Substitutions in a minibinder against a Spirurina LRRcap domain-containing protein

Target sequence: MEDRIQLERRGLEPNEVEHLNLDNIKAKRITGLSDEYKALKTLSMINVGLTSLEGLPNLPALKHLDLSDNKISKDLERLENCPSLTHLNLAGNNIIEIESLRPLASLRNLVSLDLFNCEVANVEKYRESVFKMLPALKWLDGYDKNDVDEEELTDDNNSYSGGGENEEDEEEDDAKPGLAYLDSSEVLQVQLLLLSI

Starting binder sequence: PSLVEEKFKDPRFMPMFLQWFFEKNGIKFTLQLFKKFRKLAKEGDFDTIYIMLGIVSGKPELSVEELEKEADKEVEEFLKELQ

Predicted complex (target, then binder):
Amino acid sequence: MEDRIQLERRGLEPNEVEHLNLDNIKAKRITGLSDEYKALKTLSMINVGLTSLEGLPNLPALKHLDLSDNKISKDLERLENCPSLTHLNLAGNNIIEIESLRPLASLRNLVSLDLFNCEVANVEKYRESVFKMLPALKWLDGYDKNDVDEEELTDDNNSYSGGGENEEDEEEDDAKPGLAYLDSSEVLQVQLLLLSI
Amino acid sequence: PSLVEEKFKDPRFMPMFLQWFFEKNGIKFTLQLFKKFRKLAKEGDFDTIYIMLGIVSGKPELSVEELEKEADKEVEEFLKELQ
Repeated sequence: MEDRIQLERRGLEPNEVEHLNLDNIKAKRITGLSDEYKALKTLSMINVGLTSLEGLPNLPALKHLDLSDNKISKDLERLENCPSLTHLNLAGNNIIEIESLRPLASLRNLVSLDLFNCEVANVEKYRESVFKMLPALKWLDGYDKNDVDEEELTDDNNSYSGGGENEEDEEEDDAKPGLAYLDSSEVLQVQLLLLSI
Repeated sequence: PSLVEEKFKDPRFMPMFLQWFFEKNGIKFTLQLFKKFRKLAKEGDFDTIYIMLGIVSGKPELSVEELEKEADKEVEEFLKELQ
């Protein structure tokens, strides 16, 4: 992780870095980040294998955090280190219980939460319980409490939330098989094709 | 109406089936894809839904009518696995 962070900094000092993409590396916990990343606004760690948020420093400017496709199950208290968070993606993690989300209630600016493909999304009265626990939240899994799509109300340009990232530019490797049957590039091409229709 | 069209009226059925179907075909089912399917289903564009399922299962050459029949078989298989 540390070597990838140095590469992604592209010669900037830690306090000058606004965006870091650490997707598809292999790590069980966060290493190589520090409180020096004071200007960091977006951080993506998709498909890293994280089991904990140990090593997540104080990131006072962080607004967008993508942790999708990890193995995070509980102990979300570390996210209190990121008080400016507005968008949190935890899709495809191992969150099972509504009570595991309680630390997120301290995030007063958190307006968007994604728990798609988490077991917690199958709990009875899931949406009602989350909106009750997180009263500042506007969008859960891309829809508000009235089931209206986030994109229909406003398009604040979700481009820096990782949606526009093209993995074929640098993550063209075989270290992260998207699936045992297809390579990562073929899987991504199918997903992009489906979204284009 | 097809079995897919009938079952997709239940907003909880659609994501469960699609997650199962995508996983078994080695393609990740994302929130963006769910929103796409949900929009198509609300608009009644099931022909596009069948085409998309054909792409996921590696059968893009089949006609829409053939893809509809294949999709209904997949829903039947999913329902049997829930038992």

The target was an LRRcap domain-containing protein from Spirurina, or possibly one domain of it, and the binder was an 83-residue minibinder. All structures and effects on binding described here were inferred by computation, not measured.

In the starting model, binder helix 3 and the loop before it covered a target patch where aromatic F116 and Y143 lay among acidic D141, D147 and D149. Binder helices 2, 3 and 4 also gathered around the target's hydrophobic C-terminal segment, particularly L194 and L195. Each mutant was made from the running best, initially the starting binder, and compared with it.

1. Adding K35M+R38K to the binder was predicted to make binding far weaker. In helix 3, K35 and R38 had both rested against target Y143, forming salt bridges to D149 and D147 respectively, and K35 had hydrogen-bonded to the G142 backbone. The mutant could not be placed reliably on the target. Methionine can make neither of the polar interactions of K35, a plausible cause, although the two substitutions were not separated.

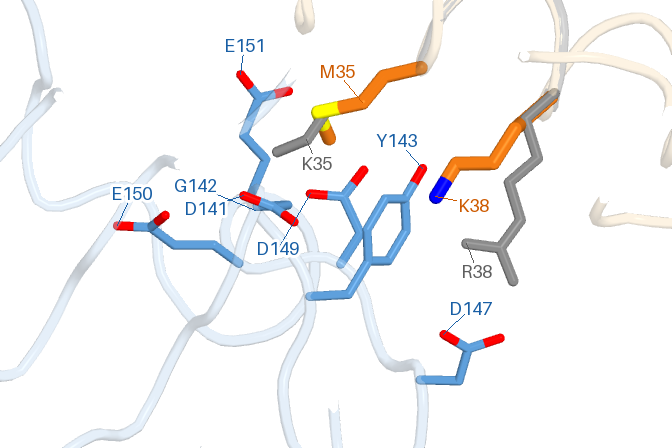
K35M+R38K overlaid on the earlier pose near target G142, Y143, D147 and D149, with old side chains gray, new ones orange and target residues blue. Throughout, dashed lines are the polar contacts of just the one model drawn; only those that persist from model to model count as bonds in the text.

2. Mutant L31K+R38Y, modelled against the target, showed a large loss in predicted affinity. L31 in helix 3 had contacted target F116 and D141, and no dependable pose emerged after the change. The pair put a charge beside an aromatic ring and removed the arginine that had paired with target D147; either could have contributed.

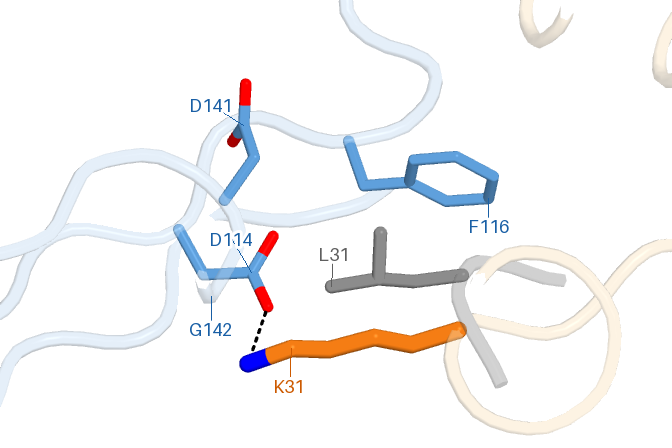
L31K beside target D114, F116, D141 and G142.

3. The sequence containing I27V+K35A was predicted to bind the target far more loosely. Binder loop residue I27 had leaned on target V187 and V190, and valine offers less hydrophobic reach. Alanine at 35 lacks the long chain and charged tip that had engaged target G142, Y143 and D149. The mutant's position was uncertain, and the loss could not be assigned to either substitution alone.

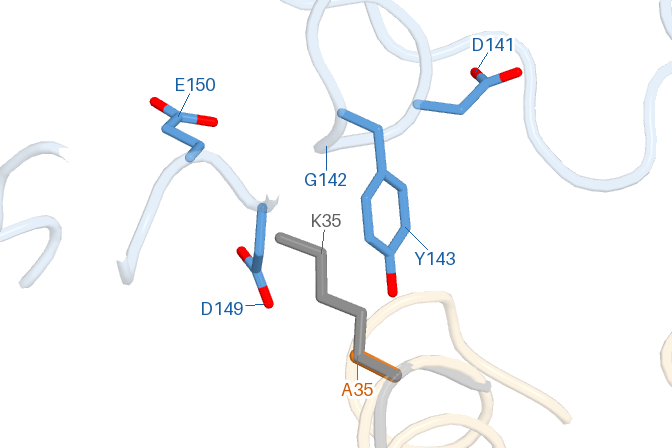
K35A overlaid on the earlier pose near target G142, Y143 and D149.

4. Adding F34A was expected to weaken binding. The ring of F34, in helix 3, had lain against both F116 and Y143 of the target. No reliable complex was obtained, but a methyl group probably could not fill the space between those aromatic side chains.

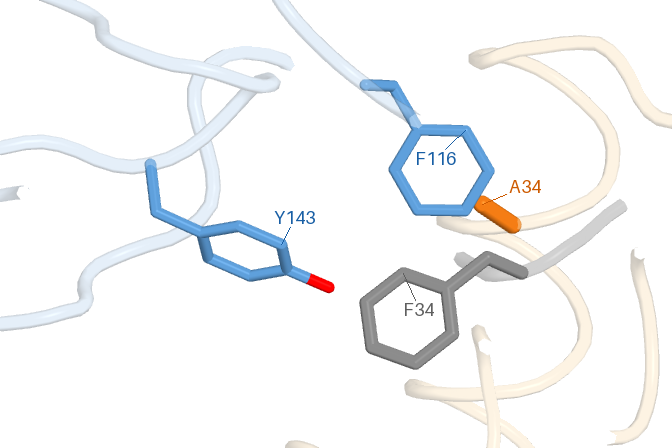
F34A with target F116 and Y143.

5. Mutant L31K showed a loss in computed affinity. Its placement was unresolved, though lysine presumably suited target F116 less well than leucine had, despite the nearby acidic D141. The loss was smaller than with L31K+R38Y, suggesting that R38Y had done additional harm in that pair.

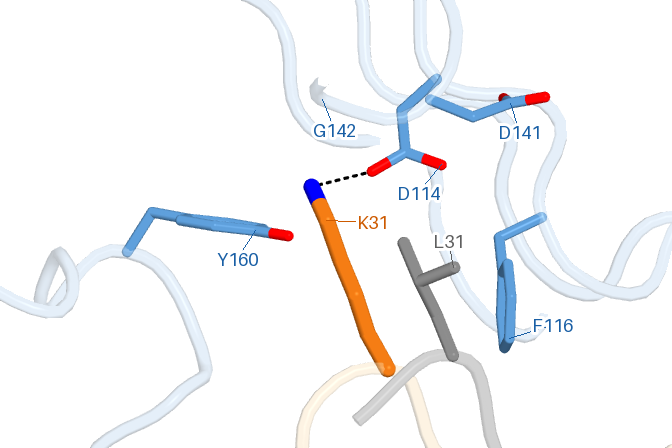
L31K among target D114, F116, D141 and Y160.

6. The sequence containing K36V bound far more loosely in the prediction. From helix 3, K36 had hydrogen-bonded to the backbone of target L195 and I197. The model gave no trustworthy arrangement for the mutant. Valine's side chain cannot donate those bonds and is also less favorable in a helix, so both the contact and the local fold may have suffered.

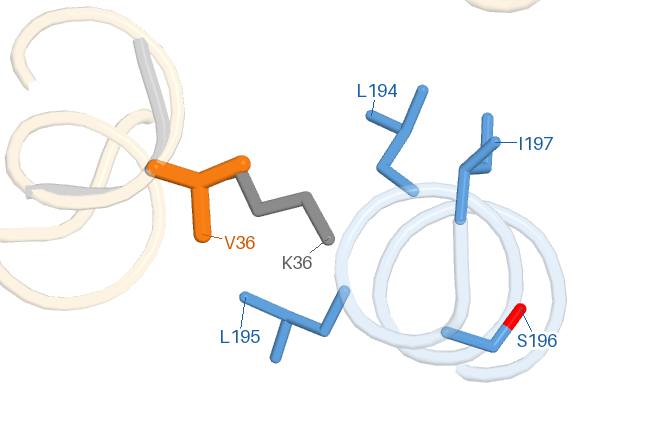
K36V overlaid on the earlier pose beside target L194, L195, S196 and I197.

7. Adding F29L was predicted to leave binding about the same. Leucine at this loop position kept both the contact with target F116 and the backbone hydrogen bond to N117, so an aromatic ring appeared unnecessary. Elsewhere, binder L33 gained contact with target Q191, while binder K36 met L195 and bonded to the L194 backbone. These additions brought no clear advantage, and the starting binder remained the running best.

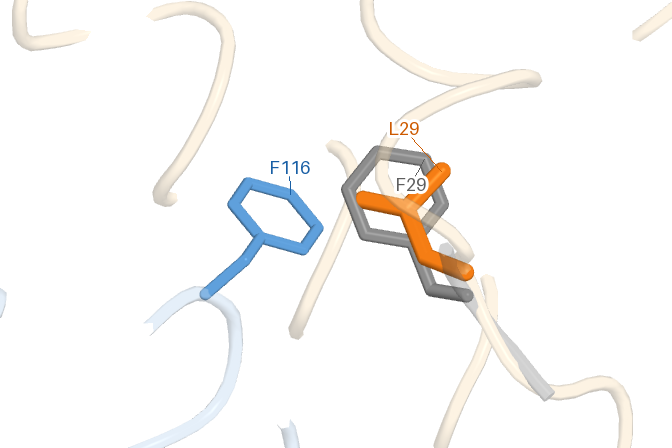
F29L next to target F116.

8. Mutant G26I+K28N showed a large drop in predicted affinity. In the binder loop, G26 had only grazed target L179, L182 and V187, whereas K28 had made a salt bridge to D69 and a backbone hydrogen bond to Q191. No convincing pose was found. Asparagine removes the charge, and isoleucine may have crowded or strained a loop suited to glycine, but their separate effects were unknown.

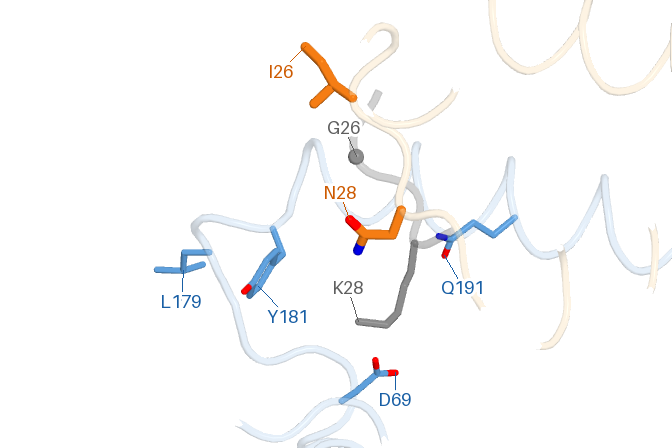
G26I+K28N with target D69, L179, Y181 and Q191.

9. The sequence containing L31I was computed to bind much more loosely. Leucine had fitted against target F116 and D141, whereas the mutant had no well-defined position. Since isoleucine has the same size and similar hydrophobicity, shape probably mattered: branching next to the backbone may have spoiled the fit or disturbed helix 3.

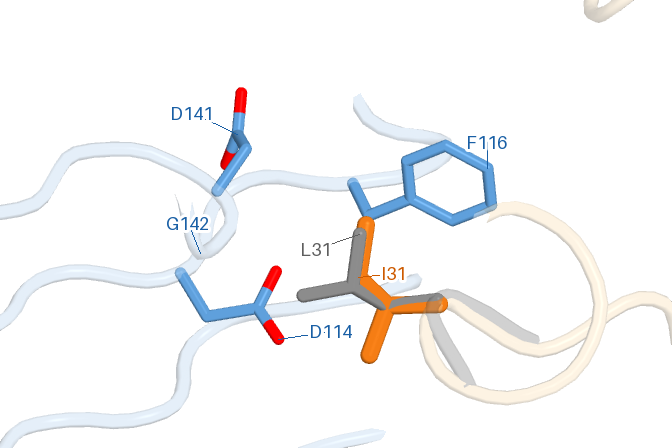
L31I overlaid on the earlier pose near target D114, F116 and D141.

10. Adding L31H+R38L was expected to make binding much weaker. Histidine put a polar ring where leucine had met target F116, and leucine at 38 offered no polar partner for target D147. Both were plausible costs, but the complex was too uncertain to distinguish them.

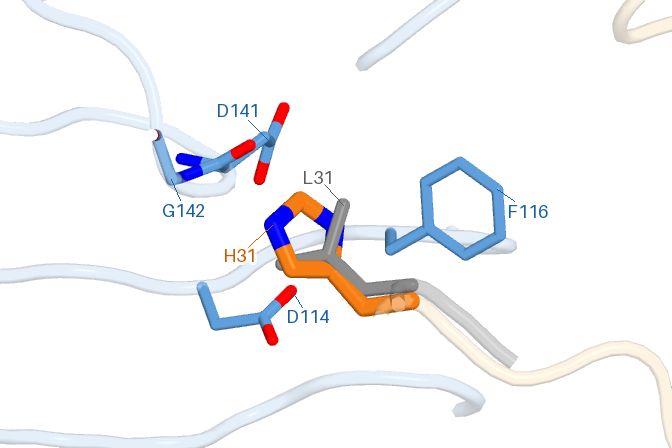
L31H overlaid on the earlier pose beside target F116, D141 and G142.

11. Mutant L31Y+M52S, assessed against the target, lost predicted affinity. M52 in helix 4 had helped enclose target L194, a job for which serine is short and polar. Tyrosine at 31 may also have fitted poorly beside target F116 and D141. With no reliable pose, neither explanation could be confirmed, and the starting binder was retained.

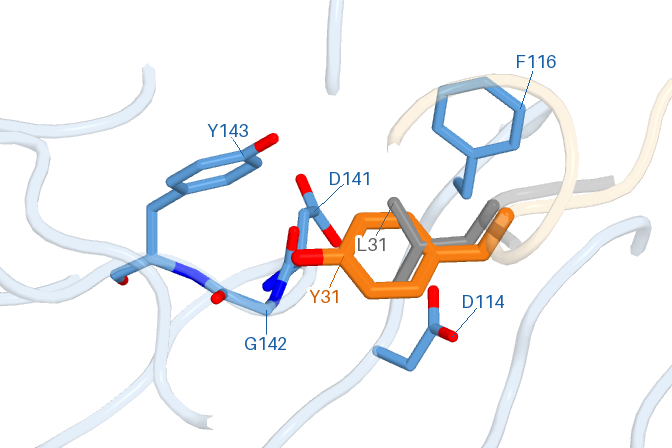
L31Y overlaid on the earlier pose near target F116, D141 and Y143.

12. The sequence containing P11R was predicted to bind more tightly. P11 in helix 2 had made no consistent target contact, but arginine reached target D147 and formed a salt bridge. Neighboring binder R12 also gained a hydrogen bond to the target N122 backbone. These gains apparently outweighed any repulsion between R11 and the nearby target R127. P11R was carried forward in the new running best.

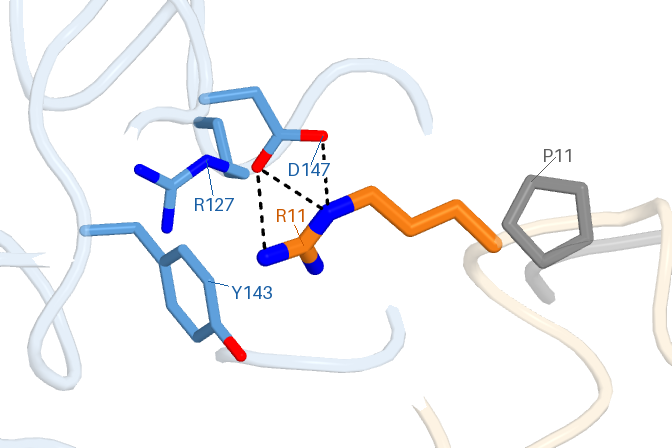
P11R with target R127, Y143 and D147.

13. Adding F29Y to the P11R binder weakened predicted binding. Tyrosine preserved the contact with target F116 and the backbone hydrogen bond to N117, so the contacts did not explain the loss. An unfavorable setting for the added hydroxyl was one possibility, consistent with the tolerance of nonpolar leucine here. F29 was kept.

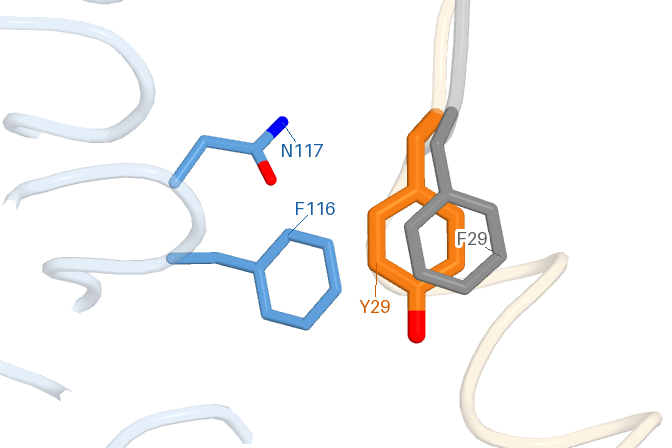
F29Y beside target F116 and N117.

14. Mutant Q32E+V56E showed a large loss in computed affinity. Q32 in helix 3 had rested on target L195, and V56 in helix 4 on L194. The mutant could not be positioned with confidence. Negative charges against these leucines were probably costly to bury, though neither substitution was tested alone.

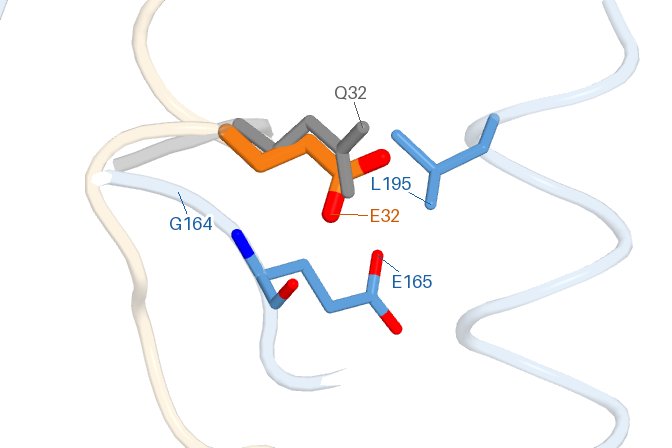
Q32E overlaid on the earlier pose near target G164, E165 and L195.

15. The sequence containing P15Y was predicted to bind far more tightly. P15 in helix 2 had only brushed target F116, whereas tyrosine lay against F116 and A121 and hydrogen-bonded to the N117 backbone. Binder R11 and R12 gained contacts with target Y143 and E124 respectively, and binder Q19 exchanged packing against N117 for a hydrogen bond to N122. Tyrosine probably suited this spot by covering nonpolar surface while supplying a polar group for the backbone. P11R+P15Y became the running best.

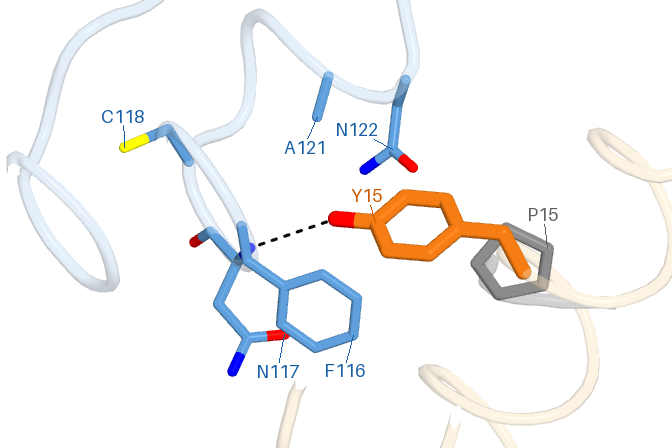
P15Y among target F116, N117, A121 and N122.

16. Adding E23K+R38H was expected to make binding tighter. Position 23 in helix 2 had no persistent target contact before or after. In helix 3, histidine replaced the R38 salt bridge to target D147 with a hydrogen bond and settled against Y143. Binder K42 gained a salt bridge to D147 and a hydrogen bond to its backbone. This rearrangement may have explained the gain, but a longer-range charge effect of E23K on the acidic target could not be excluded. Both substitutions were kept.

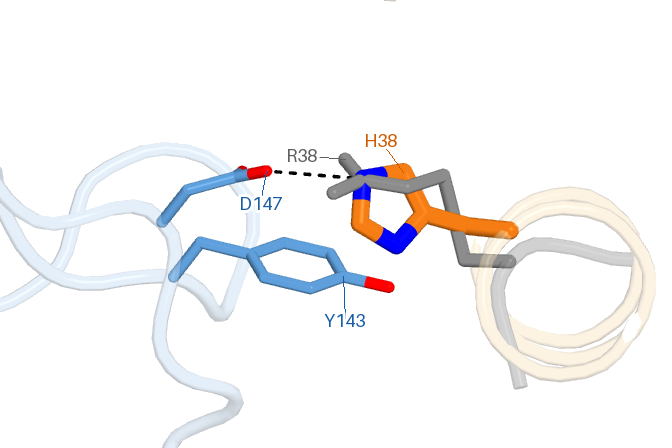
R38H with target Y143 and D147.

The best design overall was P11R+P15Y+E23K+R38H. It had a confidently modelled interface and was predicted to bind far better than the starting binder.

Final binder sequence: PSLVEEKFKDRRFMYMFLQWFFKKNGIKFTLQLFKKFHKLAKEGDFDTIYIMLGIVSGKPELSVEELEKEADKEVEEFLKELQ

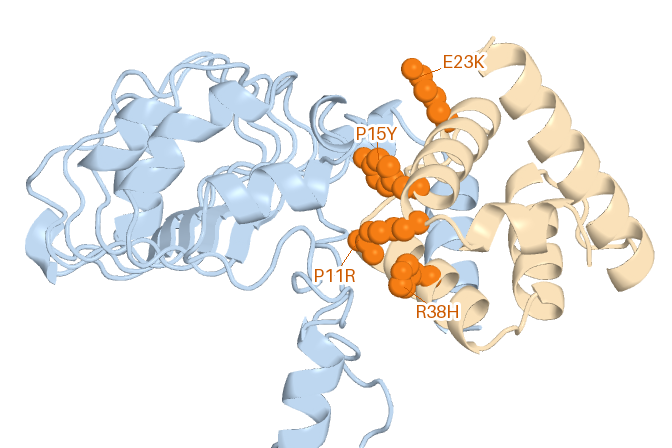
The whole final complex, with the target pale blue, the binder pale orange and the side chains of P11R+P15Y+E23K+R38H as orange spheres.

The predictions favored a binder that covered target F116 and Y143 with closely fitting side chains: leucine at 31, phenylalanine at 34, phenylalanine or leucine at 29, and tyrosine at 15, which gave the largest gain. Around this patch they favored positive or hydrogen-bonding partners for the target's acids, with binder R11, H38 and K42 at D147, binder K35 at D149 and binder K28 at D69. The evidence for positions 28, 35 and 38 came only from paired substitutions, and that for K42 only from modelled contacts.

At the target's C-terminal segment, the favored designs kept binder F22, L33, M52, I55 and V56 as a hydrophobic enclosure for L194, binder I27 against V190, and binder K36 bonded to the backbone. The predictions argued against every replacement tried for L31, even isoleucine, and against alanine at 34, valine at 36 and tyrosine at 29. Less directly, they discouraged removing the lysines at 28 and 35 or placing polar and acidic side chains against target L194.